# Reshaping a minibinder against a diamine N-acetyltransferase

The target is a diamine N-acetyltransferase from the Terrabacteria group of bacteria.

Target sequence: MVRIEKLHEQNVKDCLHLKVTEDQDSFVSSFTESLAKAFIYYNQVTPFVIYNGTRVVGFILIRFNPDQNNYFIWQFLIDQHDQGKGYGEKALLQTIDWIRMDPRNQEIVTTYKIGNEKAVNLFNKFGFEQFEKIEDEVNVKLSL

The site is a largely helical surface near the target's N-terminus, mixing hydrophobic and charged side chains. The binder is a helical miniprotein of 70 residues.

Starting design: SLESVIEFIEDNLDKIKSKEEAKEVIYEVLKDYFGDFDPRAERFLALADSLDLSDLREVLRAILPRLKSQ

Here is the predicted structure of the unmutated complex.
Amino acid sequence: MVRIEKLHEQNVKDCLHLKVTEDQDSFVSSFTESLAKAFIYYNQVTPFVIYNGTRVVGFILIRFNPDQNNYFIWQFLIDQHDQGKGYGEKALLQTIDWIRMDPRNQEIVTTYKIGNEKAVNLFNKFGFEQFEKIEDEVNVKLSL
Amino acid sequence: SLESVIEFIEDNLDKIKSKEEAKEVIYEVLKDYFGDFDPRAERFLALADSLDLSDLREVLRAILPRLKSQ
Repeated sequence: MVRIEKLHEQNVKDCLHLKVTEDQDSFVSSFTESLAKAFIYYNQVTPFVIYNGTRVVGFILIRFNPDQNNYFIWQFLIDQHDQGKGYGEKALLQTIDWIRMDPRNQEIVTTYKIGNEKAVNLFNKFGFEQFEKIEDEVNVKLSL
Repeated sequence: SLESVIEFIEDNLDKIKSKEEAKEVIYEVLKDYFGDFDPRAERFLALADSLDLSDLREVLRAILPRLKSQ
């Protein structure tokens, strides 16, 4: 039902409709910003499209940092009309499973802005622990 | 300068009338920016083929500033 698949030229258009709510715009980058990052840093990133059946419901962008042997979850977006249905949780599980297959990996890191309660709740469920807070952002990690 | 060309394109994105015009202009900028052996200019053409013009403009508005700030 819910699955991740790498972004490619044939599915990018299906992602352009992805939007968060207006009150989430300050916490979450748009898909087009994420696509720009994926284009510029193409050797360092892996973009995943999140499907429920045949329908695109979200997007995850991860970046491997070879200096620290970790993965950074750079973008994580569930469309506003698809939130609250467990799609993010299922996609995050599959992303973590994908990262575990990389023998170089020691940990997974991500950042979210203070006030993003959905991100706090989701990452806490998976055992991510805060290790740093800088201004309005919280850095969390999962040791593997 | 290449940065001046990028700024001109940014300021005139809404004036580009066809996807083919956009592709030609941007391809040369990307070749100049990344170099002749970098695959990103060709990869961009493949991406552009999958988008209509309005979507392509939106993507370019996100990409072009990042080419100036490196």

At the outset, the binder's second, third and fourth helices meet the target from E9 to L16 and from T32 to Y42. Every structure here is computed, and every effect on binding is a model's judgment of the interface rather than a measurement. Each variant is built on, and compared with, the current lead: the best design so far.

## V59->Y

Swapping V59 for tyrosine puts the variant far behind the starting design in the prediction. The valine, on binder helix 4, rests against target L35. With tyrosine, the model finds no reliable binding arrangement, perhaps because the ring needs more room than this spot offers.

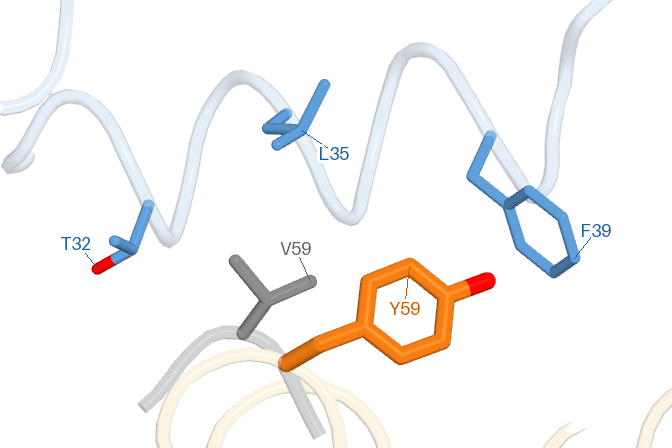
V59->Y overlaid on the earlier pose near target T32, L35 and F39, with the old side chain gray, the new one orange and target residues blue. Here and below, any dashes link polar atoms that lie close in one sampled model; some don't hold up in repeat predictions, and the text doesn't count them.

## F44->Y

With F44->Y on helix 3, the variant comes out far behind. The phenylalanine lies against target F39, while tyrosine also reaches A38 and Y42. Other contacts rearrange: binder L30 and R40 leave target F39 as binder I26 meets it. The added hydroxyl may be poorly suited to such nonpolar surroundings, although the ring touches more of the target.

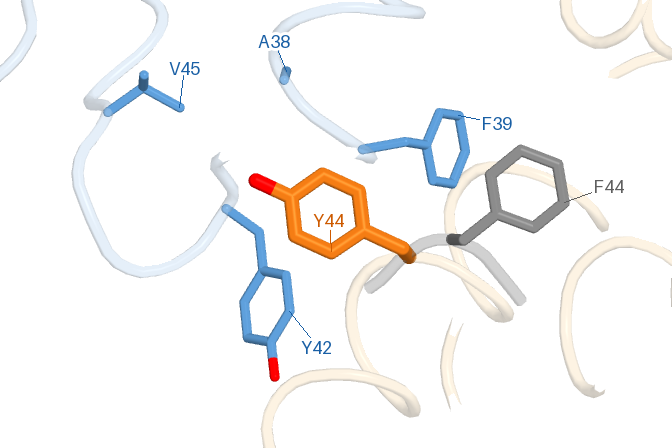
F44->Y by target A38, F39, Y42 and V45, with the old binder overlaid on the new pose.

## V59->R

Arginine at binder position 59 also trails by a wide margin, with no dependable pose. A long, charged side chain is probably a poor substitute for valine against the hydrocarbon of target L35.

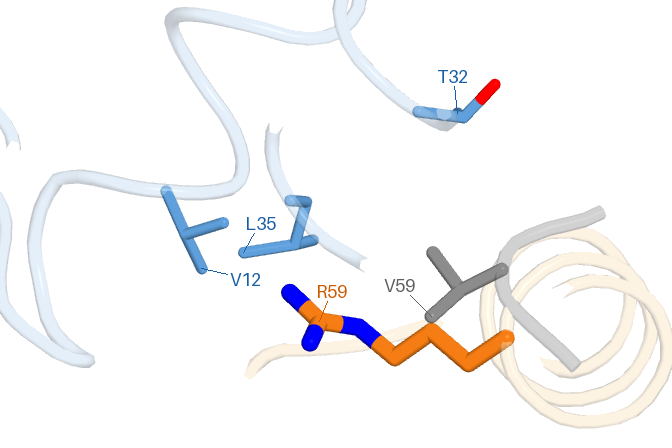
V59->R overlaid on the earlier pose near target V12, T32 and L35.

## S50->A

The S50->A variant comes out ahead in the prediction and becomes the current lead. Serine, on helix 3, hydrogen-bonds to the backbone of target E9. Alanine gives up that bond and only grazes target E9, V12 and K13, while binder R43 gains contact with target Y42. Alanine favors helices more than serine does, which may outweigh the lost bond.

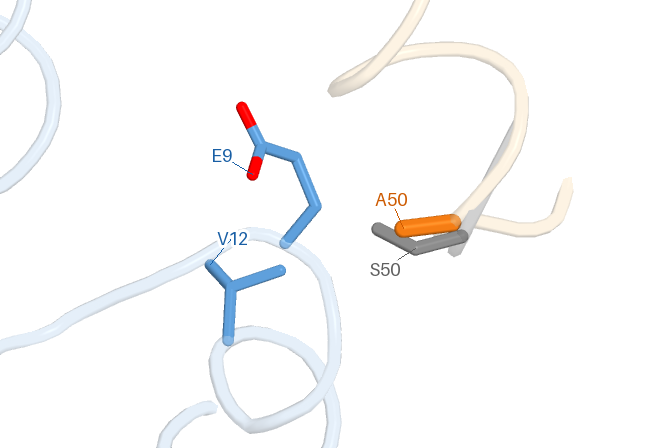
S50->A beside target E9 and V12.

## Y33->V and R40->E

Together, Y33->V and R40->E fall far behind the current lead, and the model cannot place the binder with confidence. In the lead, Y33 on helix 2 has no consistent target contact. R40 on helix 3 lies against target F39 and Y42 and hydrogen-bonds to the backbone of target I40. That makes the arginine the likelier loss, but the pair cannot separate the effects.

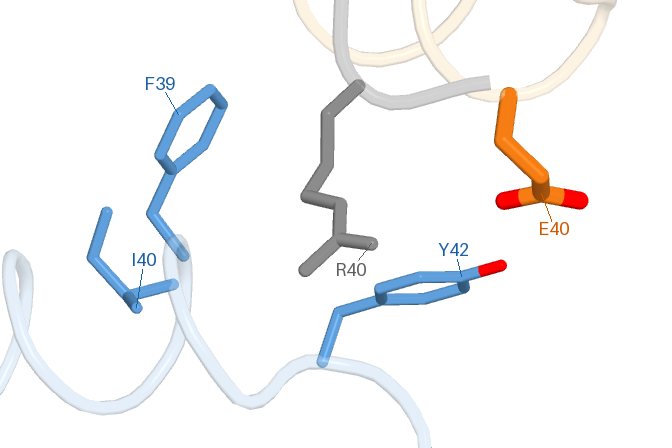
R40->E overlaid on the earlier pose near target F39, I40 and Y42.

## R40->E and A41->Q

Pairing R40->E with its helix 3 neighbor A41->Q leaves the variant far behind. Glutamate loses the arginine's backbone hydrogen bond and merely brushes target Y42. Glutamine touches and hydrogen-bonds to that tyrosine, where alanine had no lasting contact. Meanwhile, binder P39 and R43 leave target Y42, so the new bond comes with a rearranged interface.

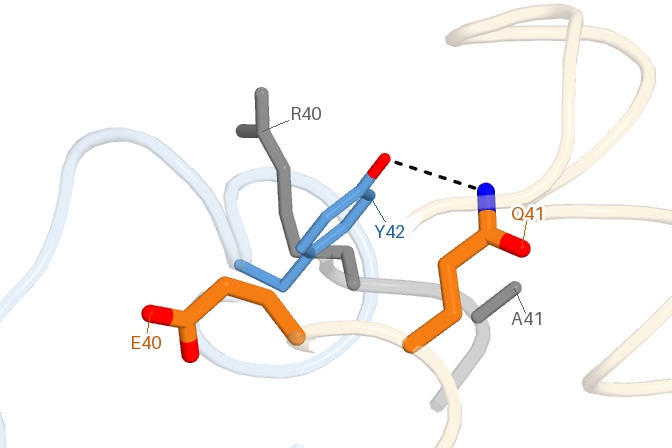
R40->E and A41->Q beside target Y42, with the old binder overlaid on the new pose.

## R40->E

On its own, R40->E comes out far behind too. Glutamate still touches target Y42 but loses F39 and the bond to the I40 backbone. Arginine can donate hydrogen bonds to backbone carbonyls and a charged glutamate cannot, a plausible reason for the drop. This swap could be enough to account for both preceding results.

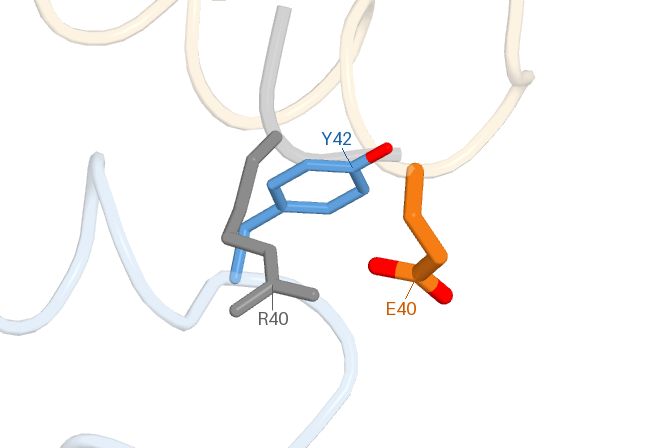
R40->E beside target Y42, with the old binder overlaid on the new pose.

## D55->L

The prediction places D55->L far behind, without a trustworthy pose. The aspartate on helix 4 lies by target L16, so leucine might seem a natural partner. The contacts do not explain the result, though this position may need a polar side chain.

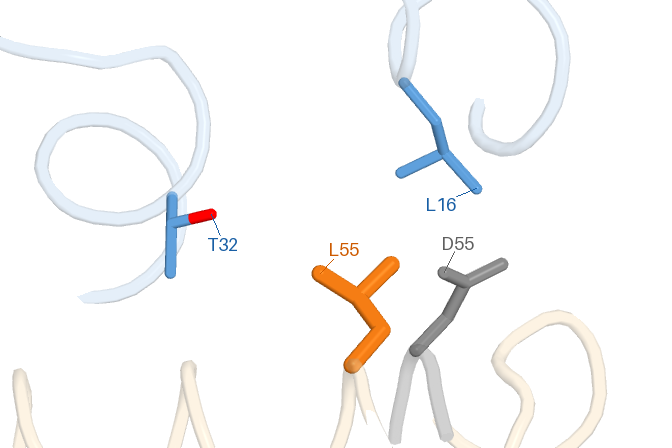
D55->L near target L16 and T32.

## L47->F and L51->F

Replacing both L47 and L51 with phenylalanine sends the variant far behind. L47 on helix 3 sits against target V12, and L51 in the following loop skims target V12, K13 and L16. No clear pose survives. The rigid rings may crowd this patch, but either swap could be responsible.

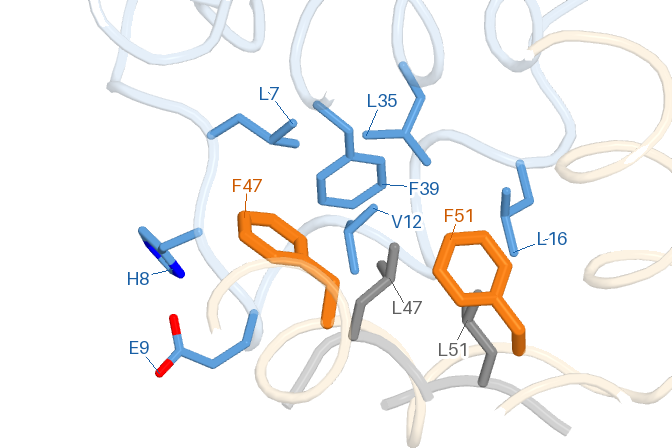
L47->F and L51->F near target L7, H8, E9, V12, L16, L35 and F39.

## A41->Q

A41->Q alone ends up far behind, and the binder's placement becomes uncertain. Since alanine makes no regular target contact in the current lead, lost contacts offer no explanation. Its small size may matter for how helix 3 sits.

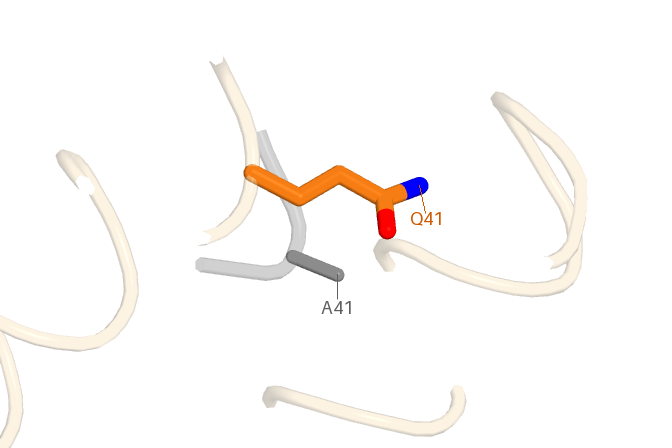
A41->Q overlaid on the earlier pose, with no target residue close enough to draw.

## L30->M and F34->H

Combining L30->M and F34->H on helix 2 brings the variant out ahead, and it takes over as the current lead, retaining S50->A. Methionine keeps leucine's contact with target F39 and adds Y42. Phenylalanine only grazed target I40, whereas histidine hydrogen-bonds to its backbone and lies against target Y42.

The neighbors adjust as well. Binder I26 meets target F39, and binder Y33 contacts target I40 and hydrogen-bonds to Y41. Binder R40 gives up target F39 and its bond to the I40 backbone. A flexible hydrophobic chain and a polar ring plausibly suit this mix of aromatics and accessible backbone, but neither swap can be credited individually.

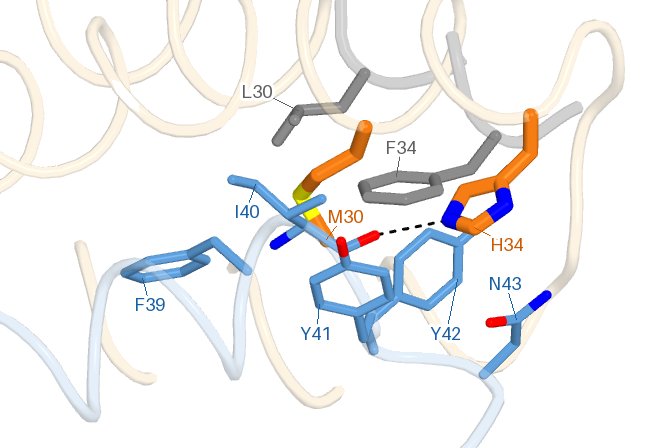
F34->H and L30->M by target F39, I40, Y41, Y42 and N43, with the old binder overlaid on the new pose.

## V59->L and K68->A

With V59->L and K68->A on helix 4, the variant lands far behind the new lead. Leucine keeps valine's contacts with target L35 and F39 and adds A36. Neither lysine nor alanine at binder position 68 consistently touches the target. The contacts leave the drop unexplained.

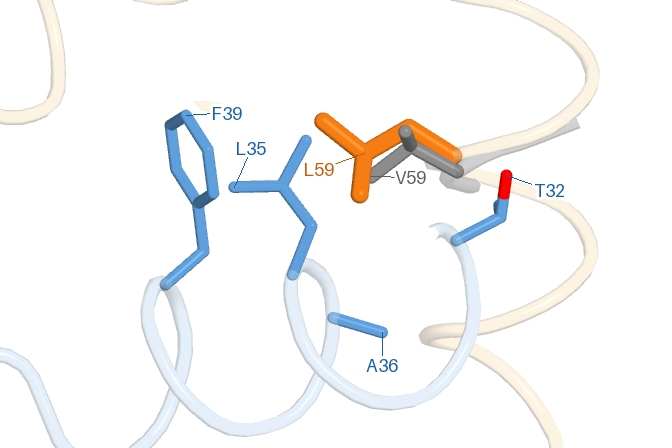
V59->L among target T32, L35, A36 and F39.

## R66->V

R66->V comes out about level, so the current lead stays. The arginine on helix 4 forms a salt bridge with target E33 but also sits near the positive charge of target K37. Valine removes both interactions while still touching target K37 and I40. The lost attraction and the relieved repulsion may roughly cancel.

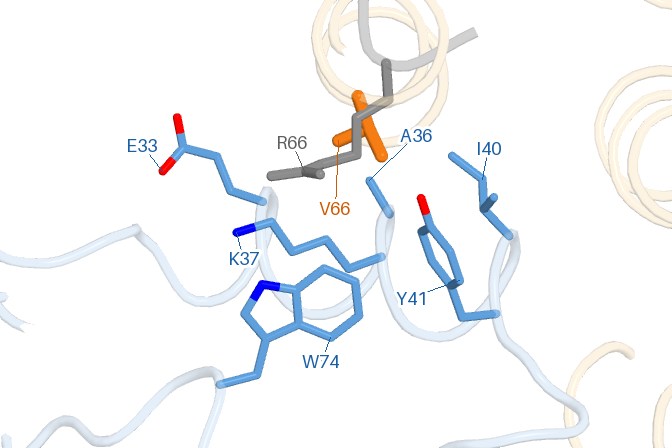
R66->V near target E33, A36, K37, I40, Y41 and W74.

## Y33->V and D55->E

The prediction shows little difference for Y33->V with D55->E, and neither swap is kept. Valine holds on to target I40 but loses tyrosine's contact and hydrogen bond with Y41. The longer glutamate settles against target L16, which aspartate only skimmed, and forms a salt bridge with target K13. A gain may offset a loss, or both may matter little.

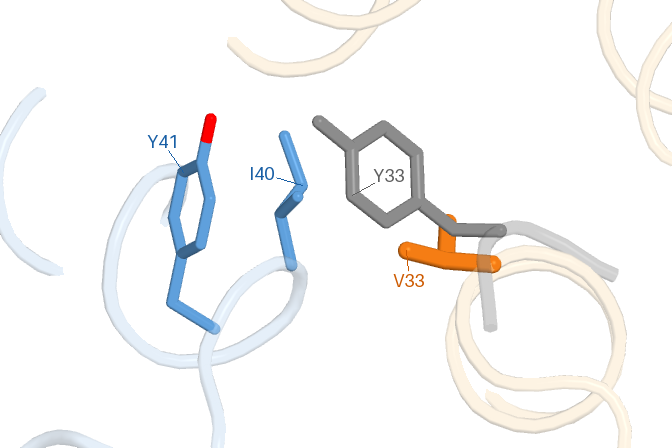
Y33->V beside target I40 and Y41.

## F44->N and I63->E

Making F44->N and I63->E together drops the variant far behind, with no convincing pose. In the current lead, F44 nestles among target A38, F39, Y42, V45 and P47, while I63 on helix 4 covers target A36 and I40. Both swaps put polar groups against largely nonpolar surface, a likely cost, though their shares are unknown.

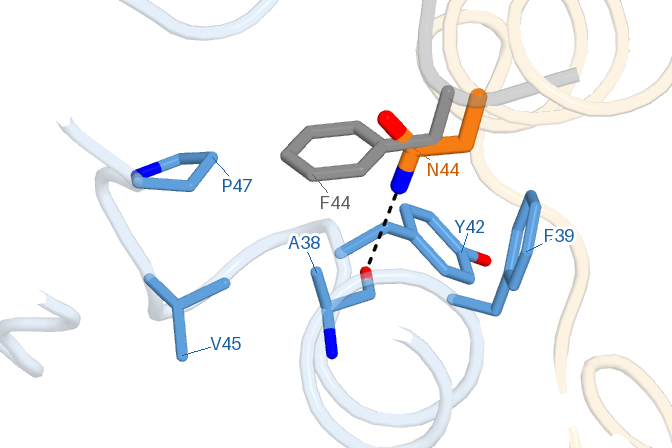
F44->N near target A38, F39, Y42, V45 and P47.

## V59->L

Alone, V59->L roughly ties with the current lead and is not carried forward. Leucine again touches target L35, A36 and F39, so this position seems to accept a slightly larger aliphatic side chain. The earlier paired drop therefore points to K68->A, or to the combination.

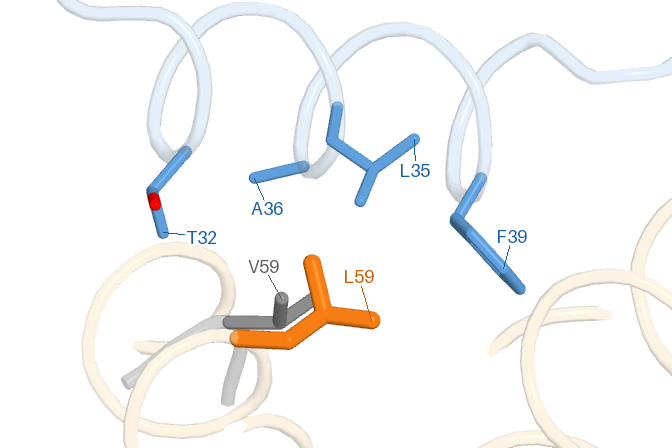
V59->L beside target T32, L35, A36 and F39.

## The resulting design

The best design overall carries L30->M, F34->H and S50->A. It comes out far ahead of the starting design in the prediction, with a confidently modelled interface.

Final design: SLESVIEFIEDNLDKIKSKEEAKEVIYEVMKDYHGDFDPRAERFLALADALDLSDLREVLRAILPRLKSQ

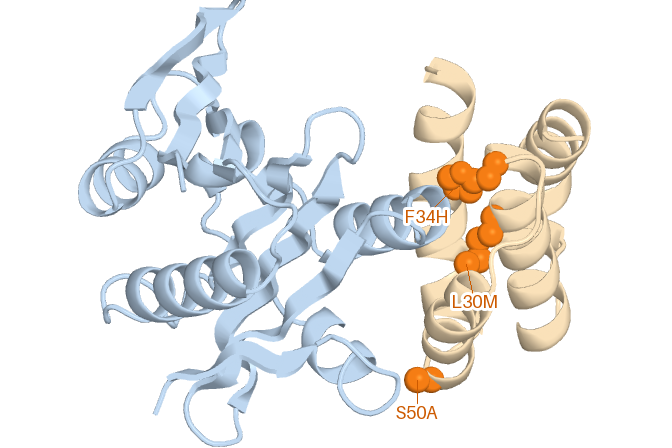
The final complex, with the target pale blue, the binder pale orange and side chains changed from the start as orange spheres.

## What this target wants from a binder

The predictions favor hydrophobic cover around target F39, supplied by binder I26, M30, F44 and V59, with I63 and L67 covering target I40. Binder position 44 does best with phenylalanine among the residues tried, and position 59 suits valine or leucine.

Along target I40 to N43, they favor side chains that combine close contact with hydrogen bonding. Binder H34, introduced with M30, bonds to the target I40 backbone, and binder R40 now bonds to the N43 backbone. Near target E9 and V12, the preferred arrangement is a small alanine at binder position 50 beside leucines at 47 and 51. Binder position 66 tolerates losing its salt bridge.

The predictions argue against tyrosine or arginine at binder position 59, tyrosine at 44, glutamate at 40, glutamine at 41 and leucine at 55. They also disfavor phenylalanines at both 47 and 51, polar residues at both 44 and 63, and K68->A alongside V59->L.